User: Which surface of this DUF1244 domain-containing protein from Erythrobacteraceae does the nanobody cover?

Target: MTTNAPDALDQLDDAVAAEAFRRLVRHLRHRHDAQNIELMGLAGFCRNCLADWIRDAGFEGDKLAARELIHGMPMDEWKSTRQAPATEEQLARMEASIAKNRVE

Starting nanobody: QVQLQESGGGLVQAGGSLRLSCAASGYTVSDDINAWYRQAPGKEREFVAAIEDDGSTTYADSVKGRFTISRDNAKNTVYLQMNSLKPEDTAVYYCAAFISRRPGIQAYWGQGTQVTVSS

Modelled complex:
Amino acid sequence: MTTNAPDALDQLDDAVAAEAFRRLVRHLRHRHDAQNIELMGLAGFCRNCLADWIRDAGFEGDKLAARELIHGMPMDEWKSTRQAPATEEQLARMEASIAKNRVE
Amino acid sequence: QVQLQESGGGLVQAGGSLRLSCAASGYTVSDDINAWYRQAPGKEREFVAAIEDDGSTTYADSVKGRFTISRDNAKNTVYLQMNSLKPEDTAVYYCAAFISRRPGIQAYWGQGTQVTVSS
């Protein structure tokens, strides 16, 4: 929520923003050691949120197609080859972090 | 619209068993993290068990070996099988879901079901 002025980010050229977004997604694919549960604990979002955001922005695929686009592979493959089971500590960090996502 | 509705609570003697159900709508239980929490009178809500999208499960130390979280994807329902119940398990049990939404992951909670374990 901005407090006093229009956000300059809103004026960023769409083509520039799109290229930066694609680089973010590819970097997150490369850094598959950073588990979605860990991203949730750090910042309250993960790769699945990016999938939801492209759908909100107009991506015509369903939820699974968006998740596969963001992860760069079939989700069954990601779950079997990249995802590790969450620890109780990771789940606690995730819960505490996502409580801060509420916008007043 | 996400809704979670718990059922299966009740009064049971120590050593007994109960199975809690959490009927979910507005999302697919196998796509996100689902969990059970509990809150005893005068205490903060505490974690009990979680099941992730890949089926991995995590348990609080106090319930390991006695409680099992599971799901039935066809019914879009999450379960908590509670065996060898103790008086200290007495609490309101809440179903929770942690679902990707804007601006990020959001928590959704059921209204709770009472479990009372008598000695």

Model: It covers a hydrophobic patch formed by the target's M40, L91, M94 and I98, the loop around A86, and charged residues including K63, R67 and E95. All structures and outcomes here are computed, with nothing measured in an experiment. Numbering is sequential along each chain and follows no antibody scheme. Each variant is compared with the template, the best design so far.

User: In CDR1, the binder's I33 rests against target M40 and L91. What does I33->H do?

Model: Predicted binding is much weaker. Histidine finds no steady contact, and the neighbouring D32 loses its salt bridge to target R67. A polar ring probably suits this greasy patch poorly.

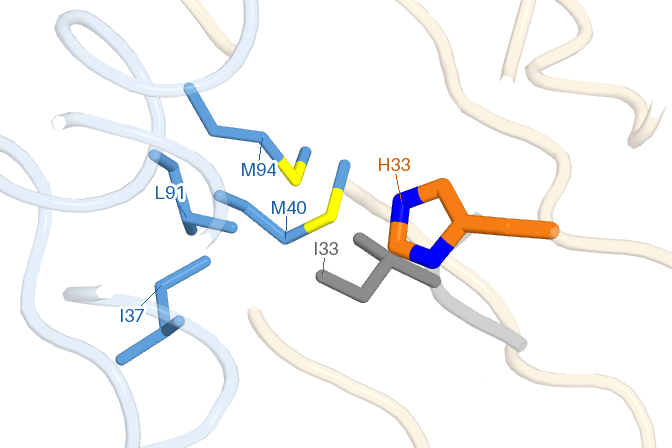
I33->H near target I37, M40, L91 and M94, with the old side chain gray, the new one orange and target residues blue. Dashes in these pictures mark polar contacts in a single prediction; the text goes by what most predictions agree on, which may be fewer bonds.

User: E52 in CDR2 touches target A86 and hydrogen-bonds to its backbone. How does E52->W fare?

Model: It makes predicted binding much weaker. Tryptophan reaches target I37, A86 and L91, but the hydrogen bond goes and binder S56 leaves target P85. The large ring may crowd CDR2 out of position.

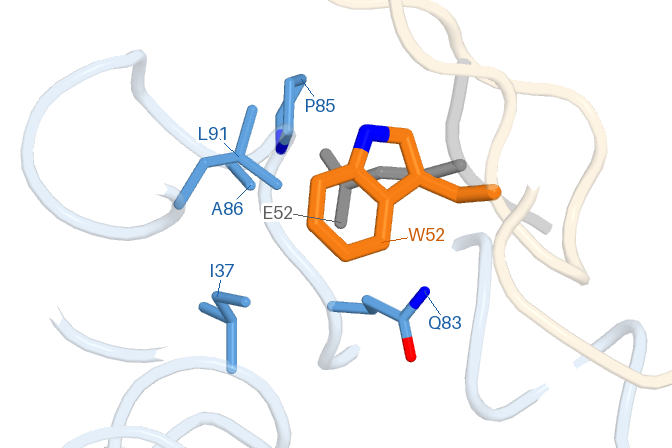
E52->W beside target I37, P85, A86 and L91.

User: What about S100->K in CDR3? The serine contacts target N48 and hydrogen-bonds to target D52.

Model: Binding is predicted to be much weaker. Lysine lies against target N48 and C49 but brings its positive charge near target R67, which loses its salt bridge to binder D32. Repulsion and bulk are both plausible causes.

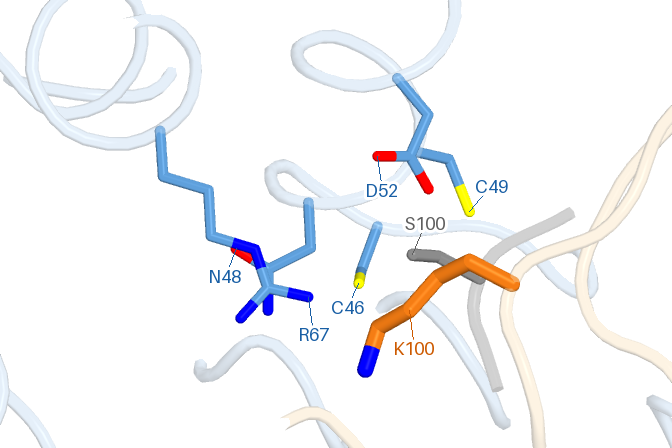
S100->K among target N48, C49, D52 and R67.

User: Q106 in CDR3 only grazes target I98 and N101. What comes of Q106->T?

Model: Predicted binding is essentially unchanged, so the template keeps glutamine. Threonine still brushes target I98, and neither side chain seems to contribute much.

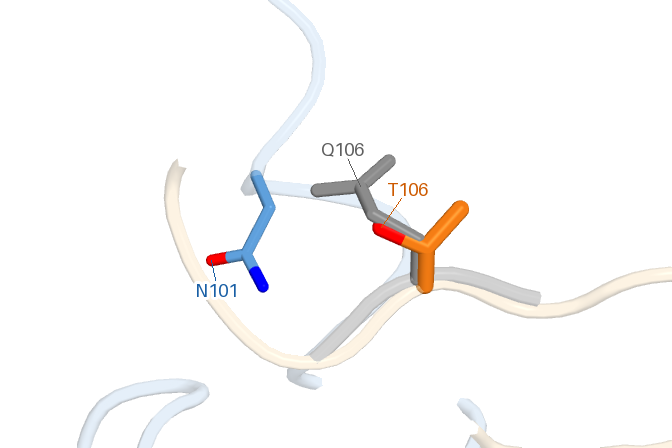
Q106->T near target N101.

User: T58 in CDR2 hydrogen-bonds to the target's A86 backbone and touches its T87, E88 and L91. What happens with T58->Y?

Model: The result is much weaker predicted binding. Tyrosine contacts target A86 and L91 without the hydrogen bond. Salt bridges form elsewhere, but the binder's framework suffers: Y37 loses its hydrogen bond to target E95, and F47 its contact with target E88. The ring is probably too large for this spot.

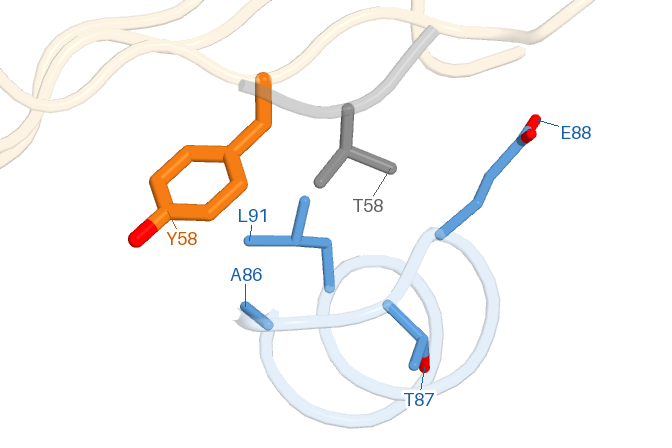
T58->Y beside target A86, T87, E88 and L91.

User: And A50->W, where the CDR2 alanine sits against target L91?

Model: Predicted binding is weaker. Tryptophan touches target I37, L91 and M94, while the salt bridges rearrange and binder F47 parts from target E88. Hydrophobic chemistry suits the patch, but making room for so much of it likely disturbs the fit.

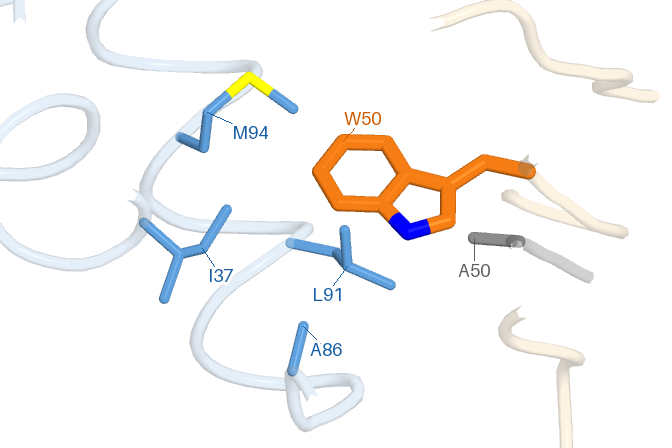
A50->W with target I37, A86, L91 and M94.

User: Back at binder I33, against target M40 and L91, what does I33->S give?

Model: It gives weaker predicted binding. Serine holds no steady contact, the nanobody shifts on the target, and binder D53 takes over salt bridges from D31 and D32. Both polar replacements lose the packing, which suggests that this position needs a hydrophobic side chain.

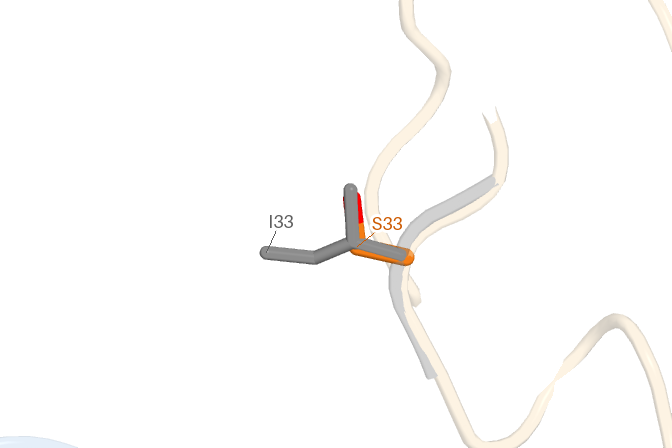
I33->S with the old binder laid onto the new pose and no target residue close enough to draw.

User: How about T58->H, replacing the threonine that bonds to the target's A86 backbone and touches its T87, E88 and L91?

Model: Here predicted binding is much weaker. Histidine keeps a hydrogen bond to that backbone and contacts target P85, A86 and L91, but no longer T87 or E88. Binder D53 also loses target K79 and Q83. The bond alone appears insufficient without threonine's compact shape.

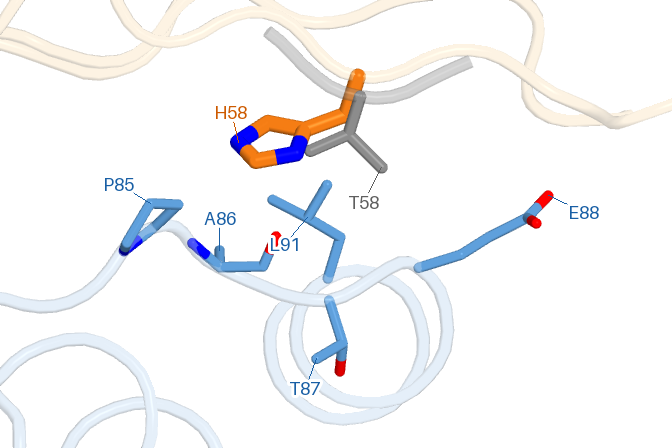
T58->H alongside target P85, A86, T87, E88 and L91.

User: What does E52->L do, given the glutamate's packing and hydrogen bond at target A86?

Model: Predicted binding is stronger, and this variant becomes the template. Leucine stays against target A86 without the hydrogen bond. It may avoid the cost of partly burying a charge, while being small enough to fit where tryptophan seems not to.

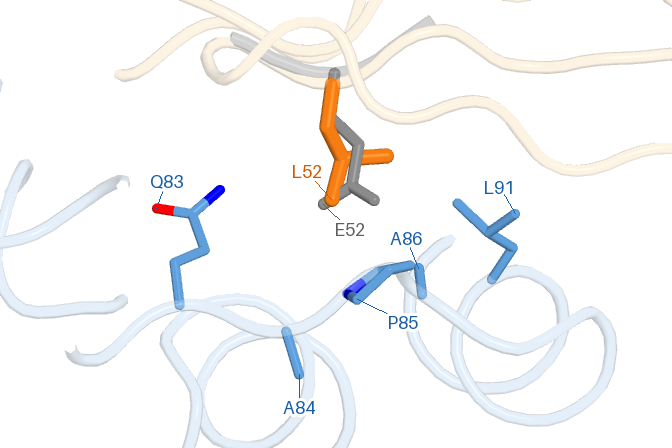
E52->L beside target Q83, P85, A86 and L91.

User: In this template, F98 in CDR3 lies against target M94, E95 and I98. What follows from F98->E?

Model: Much weaker binding is predicted. Glutamate still reaches target M94 and I98, but binder I33 trades target M40 for M94. Placing a negative charge on hydrophobic residues, close to the target's acidic E95, is probably costly.

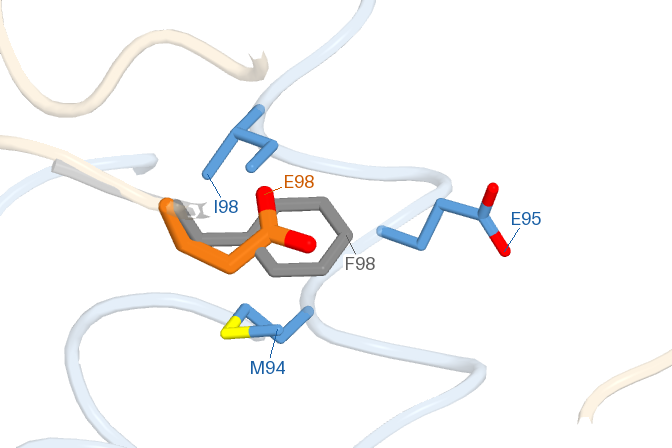
F98->E facing target M94, E95 and I98.

User: Binder S100 now touches target N48 and hydrogen-bonds to the target's D52 and its N48 and C49 backbone. What about S100->P?

Model: This substitution makes predicted binding stronger and joins L52 in the template. Proline gives up those hydrogen bonds and nestles against target N48, C49 and D52, while binder P103 gains contact with target N101 and V103. Its small, rigid ring may hold CDR3 in a suitable shape.

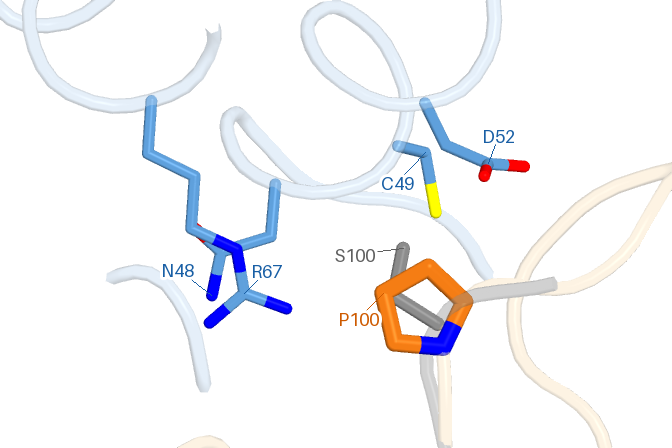
S100->P among target N48, C49, D52 and R67.

User: With P103 in CDR3 touching target N101 and V103, how does P103->Y fare?

Model: Binding is predicted to be stronger, so Y103 is carried forward too. Tyrosine lies along target R102 and E104 and hydrogen-bonds to the latter. The backbones of the binder's own R101 and R102 also gain hydrogen bonds to target W53. Longer reach and a freer backbone could both contribute.

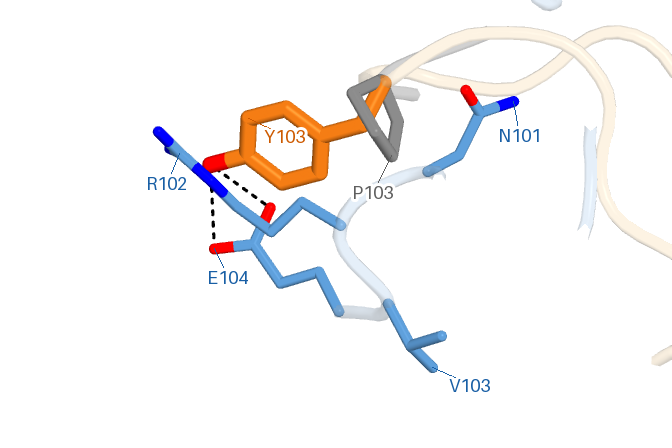
P103->Y beside target N101, R102, V103 and E104.

User: What if that tyrosine, against target R102 and bonded to target E104, changes by Y103->W?

Model: Predicted binding stays about the same, and the template retains tyrosine. Tryptophan covers the same residues without the hydrogen bond, suggesting that this particular bond is dispensable.

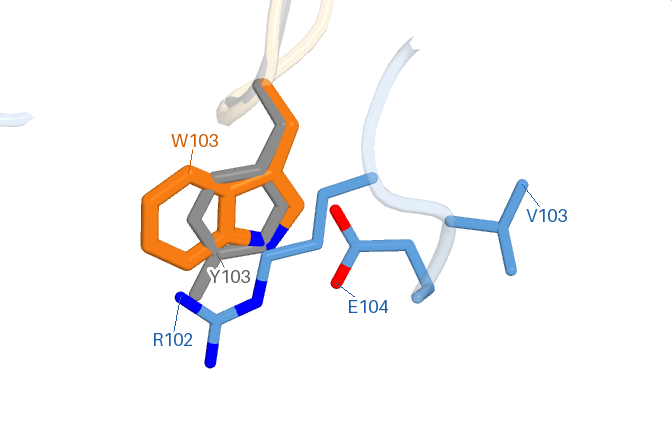
Y103->W near target R102, V103 and E104.

User: Binder P100 currently contacts target N48 and C49. What is the effect of P100->Y?

Model: Predicted binding becomes much weaker. Tyrosine adds target M40, C46 and R67 to those contacts and hydrogen-bonds to target N48. However, binder D32 loses its salt bridge to target R67, and binder A50 leaves target L91. As with lysine, a large side chain here seems to gain contacts at the expense of the wider fit.

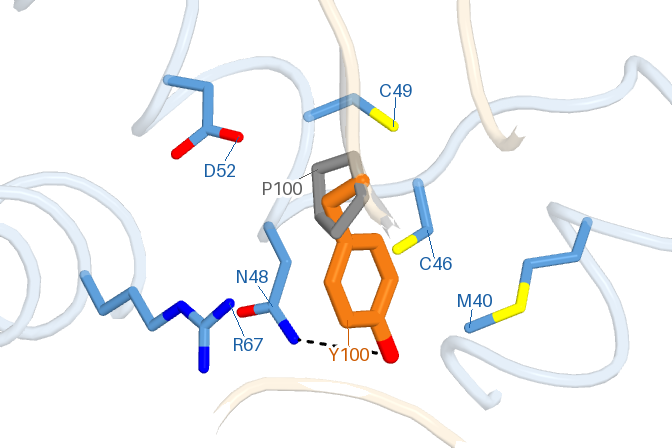
P100->Y among target M40, C46, N48, C49 and R67.

User: G104 in CDR3 only skims target G44, F45, C49, W53 and N101. What happens with G104->M?

Model: The variant has much weaker predicted binding. Methionine contacts target N101, but binder R101 loses its backbone bond to target W53, and binder Y103 comes away from target R102 and E104. Glycine's tiny size or flexibility probably lets the loop sit close, so a residue with little contact can still matter.

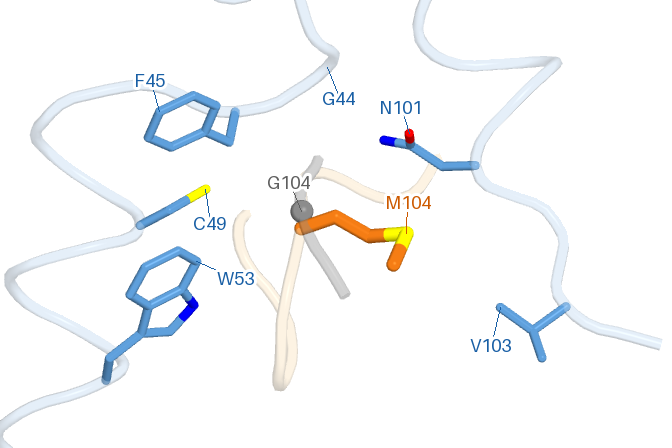
G104->M near target G44, F45, C49, W53 and N101.

User: D54 in CDR2 touches target K79 and Q83, hydrogen-bonding to the latter. What about D54->H?

Model: There is little change in predicted binding, and D54 stays. Histidine makes the same contacts, including the hydrogen bond, so a negative charge appears unnecessary here.

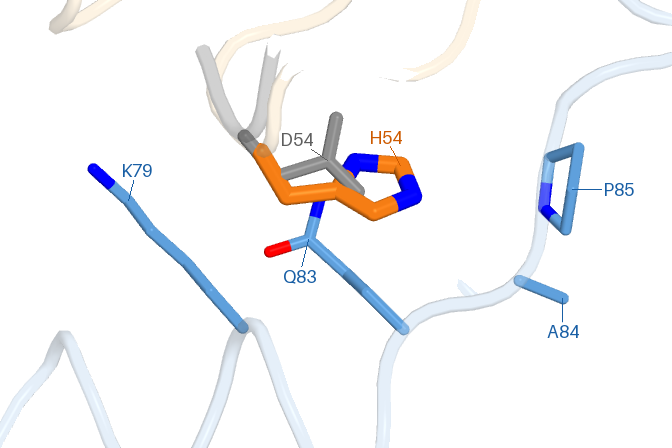
D54->H beside target K79, Q83, A84 and P85.

User: R101 in CDR3 bonds through its backbone to target W53. How does R101->Y compare?

Model: Predicted binding is about level, so arginine remains. Tyrosine preserves that bond, touches target N101 and hydrogen-bonds to the backbone of target R102, while binder D54 loses its bond to target Q83. The shared backbone interaction may matter more than the side chain.

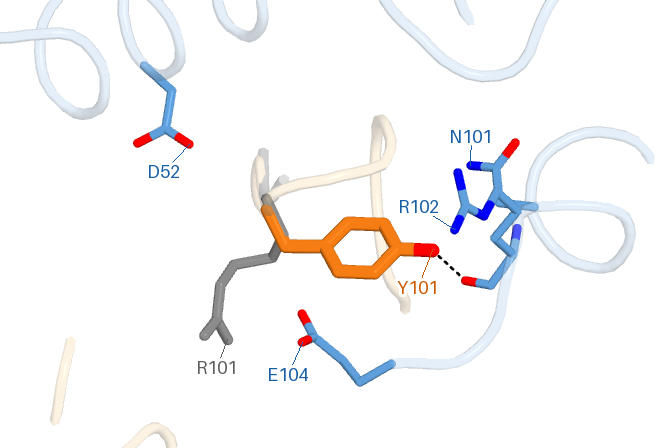
R101->Y with target D52, N101, R102 and E104.

User: And Y103->R, replacing the tyrosine that lies along target R102 and bonds to target E104?

Model: Predicted binding holds roughly steady, leaving the template as it is. Arginine contacts both residues, hydrogen-bonds to the target's V103 backbone, and bonds through its own backbone to target E104. Reach seems more important here than an aromatic ring.

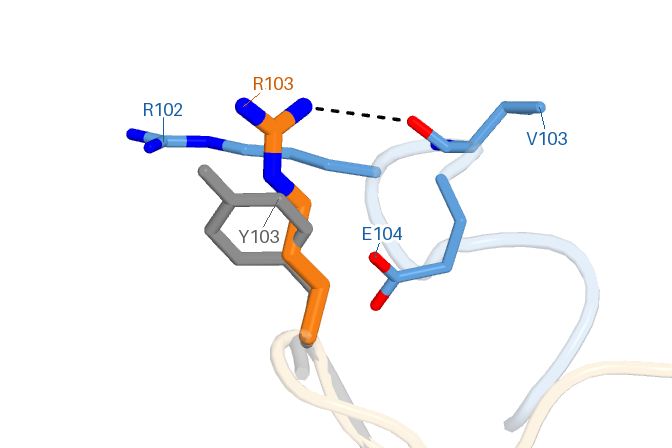
Y103->R alongside target R102, V103 and E104.

User: Which design ranks highest overall?

Model: It is the one combining E52->L, S100->P and P103->Y. Its predicted binding is much stronger than the starting nanobody's, and its interface is modelled with confidence.

Final nanobody: QVQLQESGGGLVQAGGSLRLSCAASGYTVSDDINAWYRQAPGKEREFVAAILDDGSTTYADSVKGRFTISRDNAKNTVYLQMNSLKPEDTAVYYCAAFIPRRYGIQAYWGQGTQVTVSS

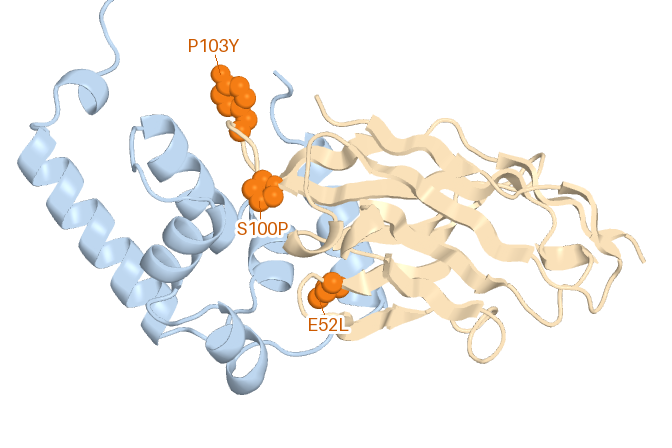
The whole final complex, with the target pale blue, the binder pale orange and the side chains that differ from the start as orange spheres.

User: What does this target want from a binder?

Model: The predictions favor hydrophobic side chains over its nonpolar patch: binder I33 on target M40, and binder F98 on target M94 and I98. Near the target's A86 and L91, they favor a CDR2 with small A50, uncharged, medium-sized L52 and compact, hydrogen-bonding T58. In CDR3 they favor proline at 100, glycine at 104, and a long side chain at 103, whether tyrosine, tryptophan or arginine.

The modelled interface also includes salt bridges from binder D31 and D32 to target K63 and R67, framework contacts from Y37 and F47, and binder I105 against target M40, C49 and I98, though no variant tests these positions directly. Binder positions 54, 101 and 106 each tolerate the substitution tried.

The predictions argue against polar residues at binder position 33, a negative charge at 98, and bulky replacements at 50, 52, 58, 100 or 104, even when the larger side chain touches more of the target.